Side-chain replacements in an antibody Fv designed against an MPN domain protein

The target is an MPN domain-containing protein from Sphingomonadaceae: MADVETLRVIHIDAAGGVIAVEDYPGNASAVALPLRRVIGDALRLDTRGLILSHNHPGGDPQPSAADRAATSLLARVAAALGIRVHDHLIRGGGRCVSFRQLGLL

The starting design is an antibody Fv: VH: EVQLQESGPGLAKPSQTLSLTCSVTGSSVTEESWNWIRKFPGNKLEYMGYILYDGRTGYNPSLKSQISITRDTSKNHYYLQLNSVTTEDTATYYCARADISSLGTDVWGTGTTVTVSS VL: DIVLTQSPASLPVSLGQRATISCRASKSLGKSRNSVIHWYQQKPGQPPKPLIYLASNLESGVPARFSGSGSGTDFTLNIHPVEEEDAATYYCQHFWKSDQTFGGGTKLEIK

Structure prediction before any mutation:
């Protein structure tokens, strides 16, 4: 998966425990979070929290403007359903960047 | 490139508090998950707990009344404190990084052996 | 509370043969398409080395003769063909909710 962006989502219950790790493989740009699939799985699993992770094959882990917009949209939709997006982590070049630590969530 | 190294006393007496340090190079303790695992005589591994990149902790329920994991982001260290040890806490203690997205431990320290005896 | 039971505890194998190591969870590891089961190799005097993450994904640099499979409560590590350097103790590990445990280990010995 190093040469293809893959979204991995950790689903967390109300107590903070991990209840699922789901991969959403995609050829889409970093902006194309599969909102419908992620939310659909979250409802099926009774998810209360999400941690998002994806990779930048180009090696730069900094969030793009598109990454920020897509994450913001998912966080808003999730919040309306009682689901907290705890963080979004981006991997690239052996580094990892956190939306939460950057103040983008 | 990422290296973890445990340090600690080697010997402790029953009822004392055991304090260990993990020194991290090549990665920041503000990334990923930072863990303590111990290996008992007889080769059994026990997961002890973690501190995440954002400072949140989680502990093995069997240790929850004794254990504390903290970090010093300026020194890039994280720590294990285990209160009220007994001879059953004799083990080799490992610090380890886990990939937050897979939850698998990808880098281990070399381990430090602690003997608890009178 | 999930218990991981590895079997066998000791596995003597001839060079070139297949080694199959079992890890059984006391209850199902969730509804996920990925099972949070990891495998490690440990040789004497060394820390554990990661082999497989999320049941079936090979870690970087691990030879293709290693493979992992399974779902629900039953997971396996396969080594085929077994080589001299594979003599080691193998551990499975799970991560489910706030519960993380290791299996008891399987010592692979070359006969």
């Amino acid at each position: 998966m190093a040469d293809v962006e893959t979204l991995r989502v950790i689903h967390i219950d109300a107590a903070g425990g991990v209840i699922a790790v789901e991969d959403y493989p995609g050829n889409a740009s970093a902006v194309a979070l599969p909102l419908r699939r992620v939310i659909g799985d979250a409802l099926r699993l009774d998810t209360r929290g999400l941690i998002l992770s994806h990779n930048h094959p180009g090696g730069d882990p900094q969030p793009s403007a598109a990454d920020r917009a897509a994450t913001s949209l998912l966080a808003r939709v999730a919040a309306a359903l009682g689901i907290r997006v705890h963080d979004h982590l981006i991997r690239g070049g052996g580094r990892c960047v956190s939306f939460r630590q950057l103040g983008l969530l | 490139e990422v290296q973890l190294q445990e340090s600690g006393p080697g010997l402790a007496k029953p009822s004392q508090t055991l304090s260990l340090t993990c020194s991290v190079t090549g990665s920041s303790v503000t990334e990923e998950s930072w863990n303590w695992i111990r290996k008992f005589p007889g080769n059994k591994l026990e997961y002890m707990g973690y501190i995440l990149y954002d400072g949140r902790t989680g502990y093995n329920p069997s240790l929850k009344s004794q254990i504390s994991i903290t970090r010093d982001t300026s020194k890039n260290h994280y720590y294990l404190q285990l209160n009220s040890v007994t001879t059953e806490d004799t083990a080799t203690y490992y610090c380890a990084r886990a990939d937050i997205s897979s939850l698998g431990t990808d880098v281990w320290g070399t381990g430090t052996t602690v003997t608890v005896s009178s | 509370d999930i218990v991981l039971t590895q079997s066998p505890a000791s596995l003597p194998v001839s060079l070139g043969q297949r080694a199959t190591i079992s890890c059984r969870a006391s209850k199902s590891l969730g509804k996920s398409r990925n099972s949070v089961i990891h495998w490690y190799q440990q040789k004497p005097g060394q820390p554990p080395k990661p082999l497989i993450y999320l049941a079936s994904n090979l870690e970087s640099g691990v030879p293709a003769r290693f493979s992992g499979s399974g779902s629900g409560t039953d997971f396996t590590l396969n080594i085929h063909p077994v080589e001299e350097e594979d003599a080691a103790t193998y551990y499975c590990q799970h991560f489910w909710k706030s519960d993380q445990t290791f299996g008891g280990g399987t010592k692979l010995e070359i006969k």

The site is mostly β-strand, with nonpolar residues such as Val18, Ile19, Val21 and Leu89 set among charged ones such as Glu22, Asp23, Asp87 and Arg91. At the outset, VL lies along the stretch from Val18 to Asp23, while VH mainly meets Asp87, Leu89 and Arg91. Binder residues always carry the label VH or VL, and unlabelled residues belong to the target. Numbering runs sequentially along each chain, without an antibody numbering scheme.

Nothing here has been tested at the bench: all structures and effects on binding are computed predictions. Each step alters the working design, the best one so far, and is compared with it.

Step 1. VH D99F/VL R33K changes both chains. VH Asp99, in CDR-H3, forms a salt bridge with Arg91. VL Arg33, in CDR-L1, pairs with Glu22 and Asp41, although it also lies near the like charges of Arg37 and Arg44. The variant underperforms badly in silico and is discarded. No reliable binding pose emerges. Phenylalanine cannot pair with a charge, and lysine offers fewer hydrogen bonds than arginine, but either replacement could be responsible.

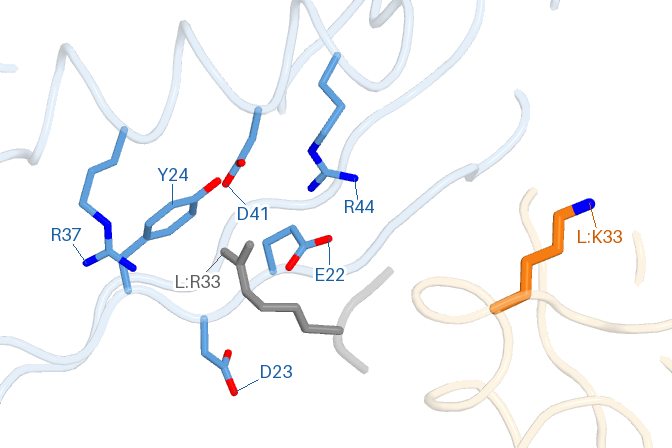
VL R33K near Glu22, Arg37, Asp41 and Arg44, with the variant laid onto the earlier pose; in the close-ups, the old side chain is gray, the new one orange and target residues blue. Each close-up shows one of several predicted models, with close polar atoms joined by dashes; only those that persist from model to model count as bonds in the text.

Step 2. VH T105V/VL I37L alters CDR-H3 and CDR-L1 at positions that make no lasting contact with the target. The pair outperforms the starting design in silico and becomes the working design. Neither new side chain engages the target either. Elsewhere, VH Leu103 gains packing against Ile10, while VH Thr30 loses its backbone hydrogen bond to Gln101 and VH Tyr53 stops packing against Asp87. The benefit may come indirectly from loop positioning, and it cannot be assigned to either replacement alone.

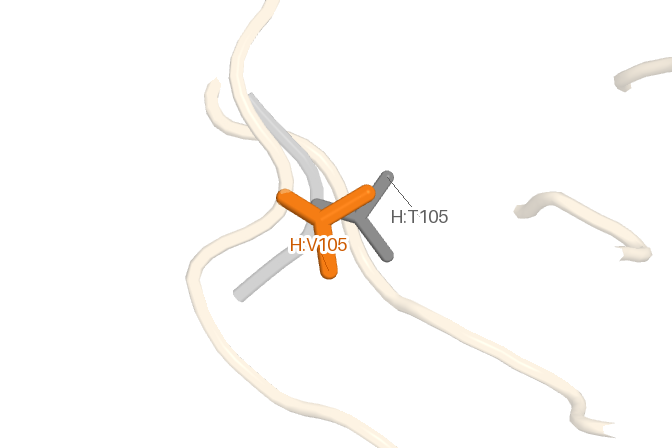
VH T105V, with no target residue near enough to be drawn.

Step 3. VL K97R replaces a CDR-L3 lysine that now forms a salt bridge with Asp13, packs against Ile19 and shares a backbone hydrogen bond with Val18. In silico, the variant underperforms, so lysine stays. Arginine holds none of these contacts, and VL Phe95 loses its packing against Val18. Charge alone appears insufficient here, perhaps because the broader guanidinium group does not fit the same arrangement.

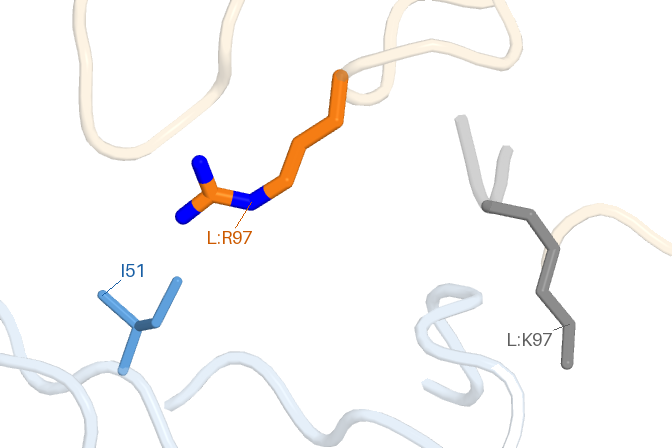
VL K97R and the target's Ile51, with the earlier binder laid onto the new pose.

Step 4. VH I100R puts a long, charged side chain in place of a CDR-H3 isoleucine that packs against Leu89. The result underperforms by a wide margin in silico and is dropped. The complex cannot be modelled with confidence. A plausible reason is that arginine spoils a hydrophobic contact while bringing positive charge toward Arg91.

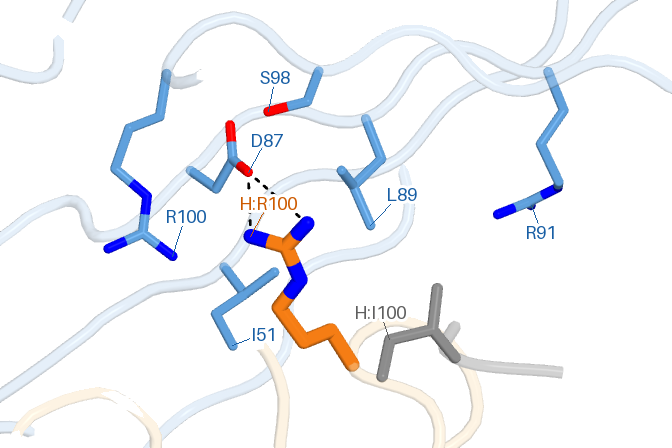
VH I100R among the target's Ile51, Asp87, Leu89 and Arg91.

Step 5. VL V36Q replaces a CDR-L1 valine that rests against Val21. This variant underperforms severely in silico, and valine is retained. Glutamine still packs against Val21 and even hydrogen-bonds to its backbone, but VL Asn34 loses its packing on that residue. The contacts do not fully explain so large a decline, though the longer, polar side chain may crowd its neighbour.

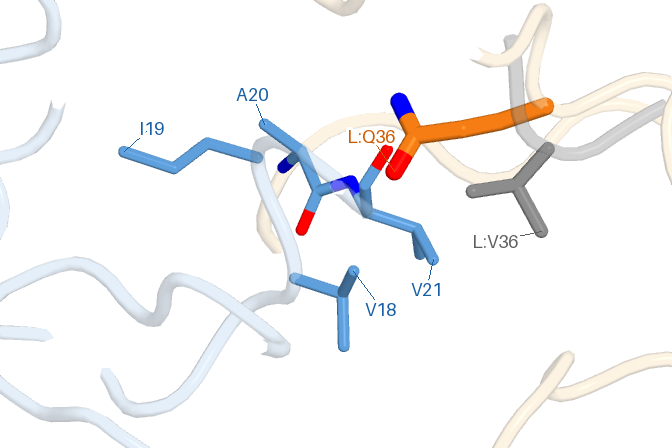
VL V36Q beside Val18, Ile19, Ala20 and Val21.

Step 6. VL N34W changes a CDR-L1 asparagine that packs against Val21 and hydrogen-bonds to its backbone. The variant falls far behind the working design in silico and is set aside. Its placement on the target is uncertain. Asparagine's compact amide suits an exposed strand backbone, and the indole ring is probably too bulky to take its place.

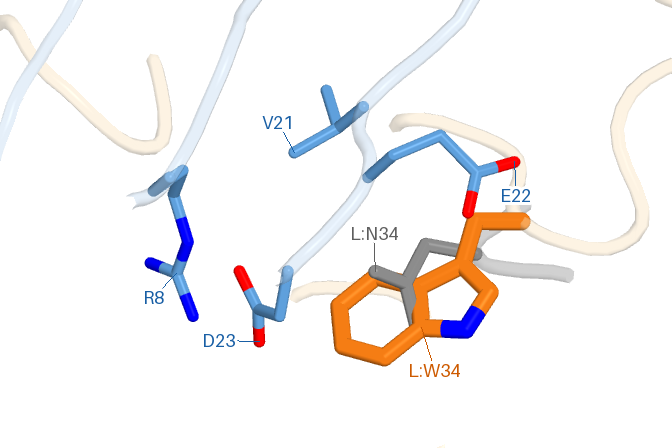
VL N34W near Arg8, Val21, Glu22 and Asp23.

Step 7. VL N57K introduces a positive charge in CDR-L2, where asparagine has no persistent contact with the target. It outperforms the working design in silico and is carried forward. The lysine forms a salt bridge with Asp23, although it also approaches Arg8. The new attraction apparently outweighs that repulsion, and no existing contact is given up.

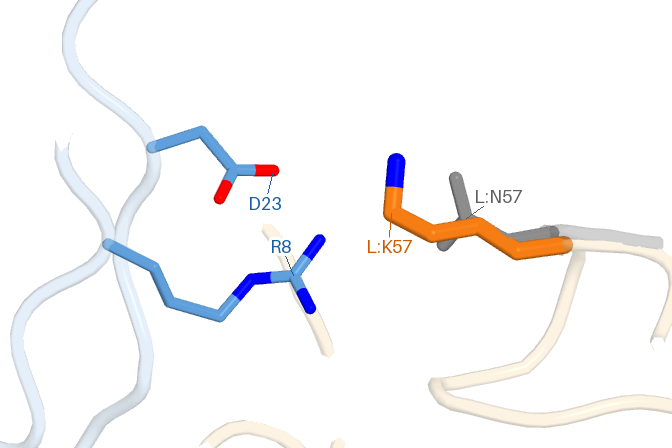
VL N57K with Arg8 and Asp23.

Step 8. VH E31F/Y53F places phenylalanine in both CDR-H1 and CDR-H2. VH Glu31 packs against Cys96, while VH Tyr53 hydrogen-bonds to Asp87 and packs against Leu89. Together the replacements underperform heavily in silico, and neither is kept. VH Phe31 still touches Cys96, and VH Ser101 gains a hydrogen bond to Arg91, but VH Phe53 no longer holds the target. The tyrosine hydroxyl may anchor its ring, although the loss of the glutamate could matter as well.

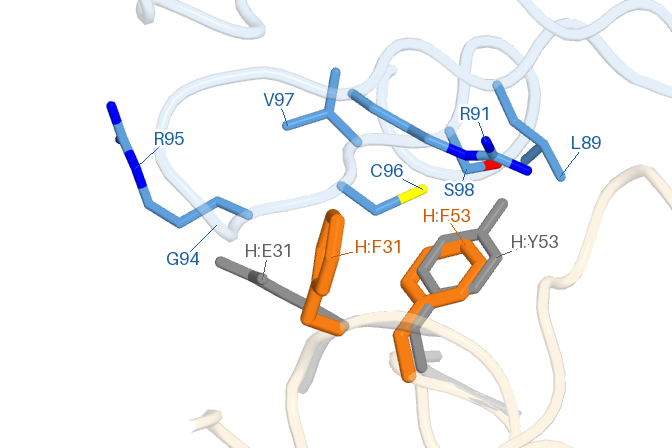
VH E31F/Y53F near Leu89, Arg91, Arg95, Cys96 and Ser98, with the earlier binder laid onto the new pose.

Step 9. VH S101D adds a negative charge in CDR-H3, where serine only grazes Arg8, Ile10, Val21, Ser53 and Arg91. The variant underperforms in silico and is not adopted. Aspartate forms a salt bridge with Arg91, hydrogen-bonds to Ser53 and packs against Arg8 and Ser53. However, VH Glu31 loses Cys96 and VH Leu103 loses Ile10. Removing water from a carboxylate in this confined spot may cost more than its new contacts return.

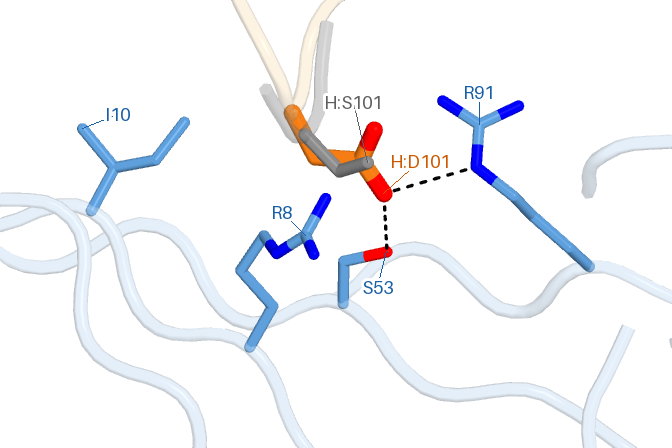
VH S101D among Arg8, Ile10, Ser53 and Arg91.

Step 10. VH E32W exchanges a CDR-H1 glutamate, salt-bridged to Arg91, for a large aromatic residue. In silico it outperforms the working design and takes its place. Tryptophan packs against Arg91, Arg95 and Cys96. VH Tyr53 gains packing against Ser98, and VH Ser101 now packs against Arg91 and hydrogen-bonds to it, while VL Arg33 loses its Glu22 packing and its Asp41 salt bridge. Arginine side chains can lie well against an indole ring, and this broad contact probably more than repays the lost ion pairs.

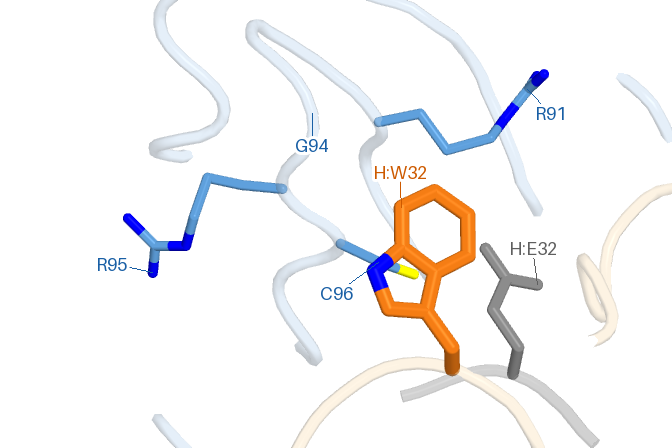
VH E32W beside Arg91, Gly94, Arg95 and Cys96.

Step 11. VL K97I returns to the lysine that engages Asp13, Val18 and Ile19. Isoleucine underperforms in silico, and lysine again remains. The new residue makes no lasting contact. VL Lys31 gains a backbone hydrogen bond with Ile19 and VL Trp96 packs against Gly17, but VH Ser101 and VH Leu103 lose their hold on Arg91 and Ile10, respectively. Taken with step 3, this suggests that the position needs both the charge and the slender shape of lysine.

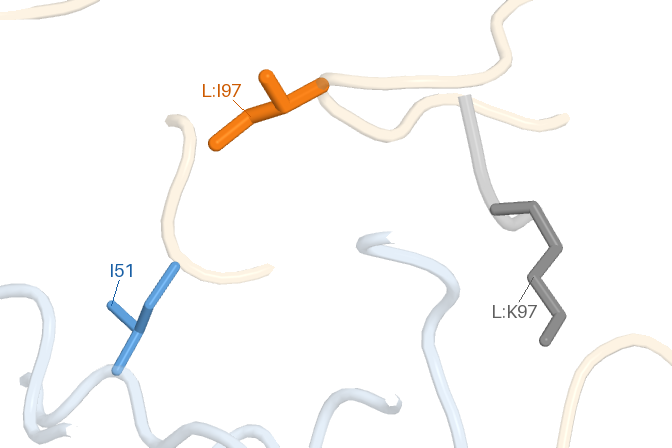
VL K97I and the target's Ile51, with the earlier binder laid onto the new pose.

Step 12. VH D54T replaces a CDR-H2 aspartate that only brushes Gln101. The variant performs about level with the working design in silico, so aspartate is left in place. Threonine makes no stable contact, and VL Ser32 gains packing against Glu22. This peripheral position seems to contribute little with either side chain.

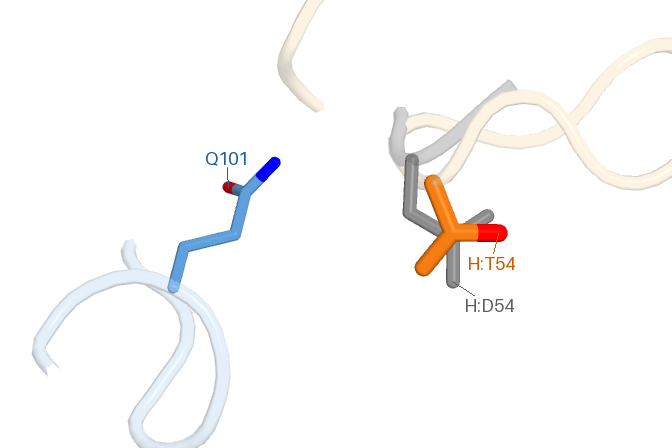
VH D54T near Gln101.

Step 13. VH S101E revisits the CDR-H3 serine, which now packs against Arg91 and hydrogen-bonds to it. Glutamate underperforms in silico and is rejected. It forms a salt bridge with Arg8 and packs against Ser53 and Arg91, and VL Arg33 gains a backbone hydrogen bond to Glu22, but the serine's hydrogen bond is gone. Both acids have now found an arginine partner without benefit, which suggests that a small, neutral side chain suits this space better.

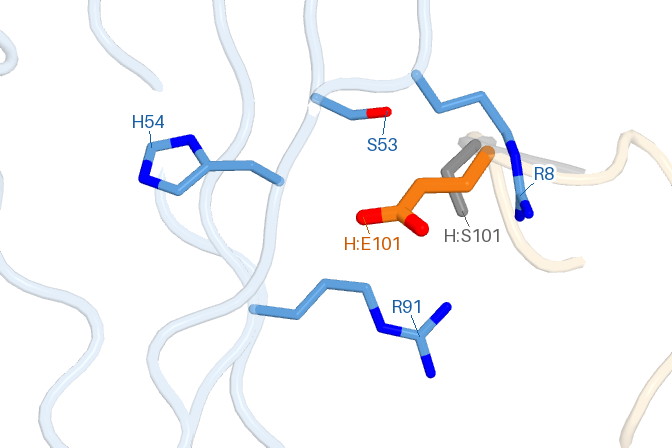
VH S101E among Arg8, Ser53, His54 and Arg91.

Step 14. VH W32D puts an acid where tryptophan packs against Arg91, Arg95 and Cys96. The working design outperforms this variant in silico and keeps its tryptophan. Aspartate restores a salt bridge with Arg91, but VH Glu31 loses its own with Arg95, and VH Tyr53 stops packing against Leu89 and Ser98. As in step 10, the ring appears to support neighbouring contacts in a way that an acid does not.

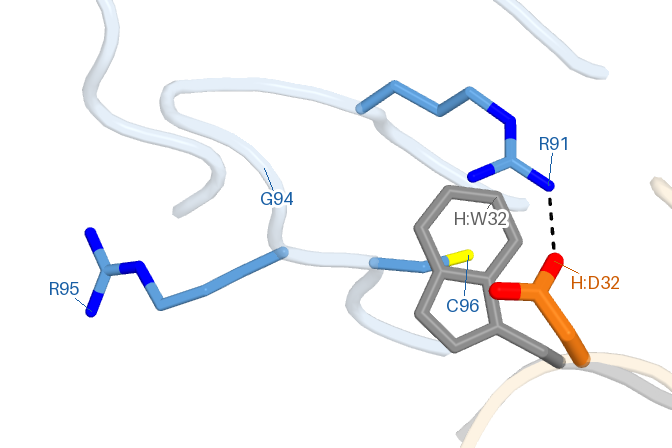
VH W32D beside Arg91, Gly94, Arg95 and Cys96.

Step 15. VH E31I replaces a glutamate that now packs against Arg95 and Cys96, forms a salt bridge with the former and hydrogen-bonds to the backbone of the latter. The variant underperforms sharply in silico and goes no further. Isoleucine keeps only the Cys96 packing. VH Thr30 regains its backbone hydrogen bond to Gln101, but VH Trp32 loses Arg95 and VH Tyr53 loses Leu89 and Ser98. The carboxylate probably secures this end of the interface, which may also bear on step 8.

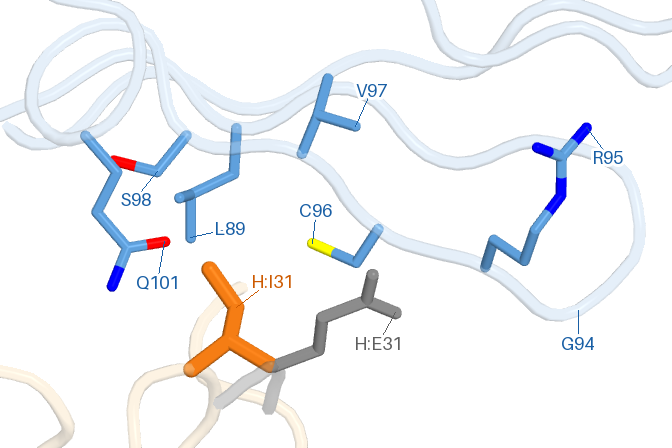
VH E31I near Arg95, Cys96, Ser98 and Gln101.

Step 16. VH S102L enlarges a CDR-H3 serine that has only glancing contact with Arg8. In silico, leucine underperforms, leaving the working design unchanged. It comes no closer to engaging Arg8, while VH Asp99 loses its salt bridge with Arg91 and VL Leu54 its packing against Arg8. The extra bulk seems to disturb nearby residues without adding a useful contact.

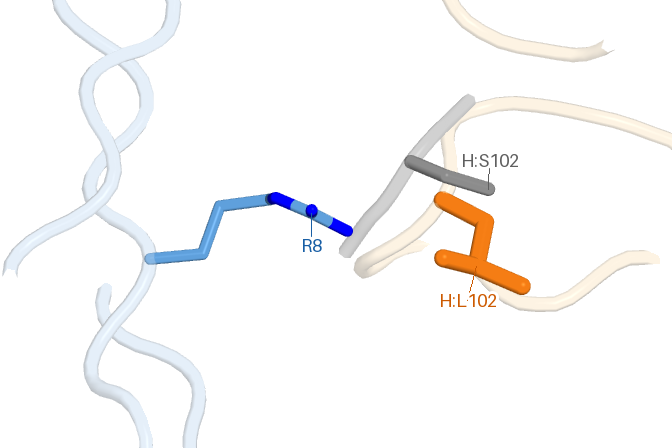
VH S102L near Arg8.

The best design overall is the one reached in step 10, carrying VH E32W/T105V and VL I37L/N57K. It far outperforms the starting design in silico, and its interface is predicted with confidence.

Its sequence is: VH: EVQLQESGPGLAKPSQTLSLTCSVTGSSVTEWSWNWIRKFPGNKLEYMGYILYDGRTGYNPSLKSQISITRDTSKNHYYLQLNSVTTEDTATYYCARADISSLGVDVWGTGTTVTVSS VL: DIVLTQSPASLPVSLGQRATISCRASKSLGKSRNSVLHWYQQKPGQPPKPLIYLASKLESGVPARFSGSGSGTDFTLNIHPVEEEDAATYYCQHFWKSDQTFGGGTKLEIK

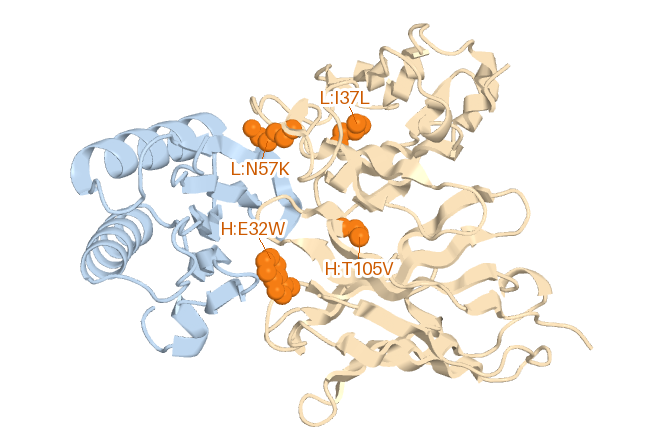
The final complex, with the target in pale blue, the binder in pale orange and side chains that differ from the start as orange spheres.

Around Arg91, Arg95 and Cys96, the predictions favor a large aromatic ring at VH 32, glutamate at VH 31 and a small, neutral serine at VH 101. Nearby, the best design keeps VH Asp99 paired with Arg91 and VH Tyr53 hydrogen-bonded to Asp87, though neither was replaced alone. Leu89 is best met by a nonpolar side chain at VH 100.

From Val18 to Asp23, the predictions favor a compact amide at VL 34 for the Val21 backbone and a small hydrophobic residue at VL 36 for its side chain. Lysines at VL 57 and VL 97 supply partners for Asp23 and Asp13. VH Leu103, VL Phe95 and VL Trp96, never varied, cover the nonpolar surface of Ile10, Val18 and Ile19.

The replacements to avoid, by the same predictions, are acids at VH 101, added bulk at VH 102 or VL 34, long polar or charged side chains at VL 36 or VH 100, and the loss of VH Glu31 or VL Lys97. On this target, a new salt bridge or hydrogen bond is expected to help most when the packing around it stays intact.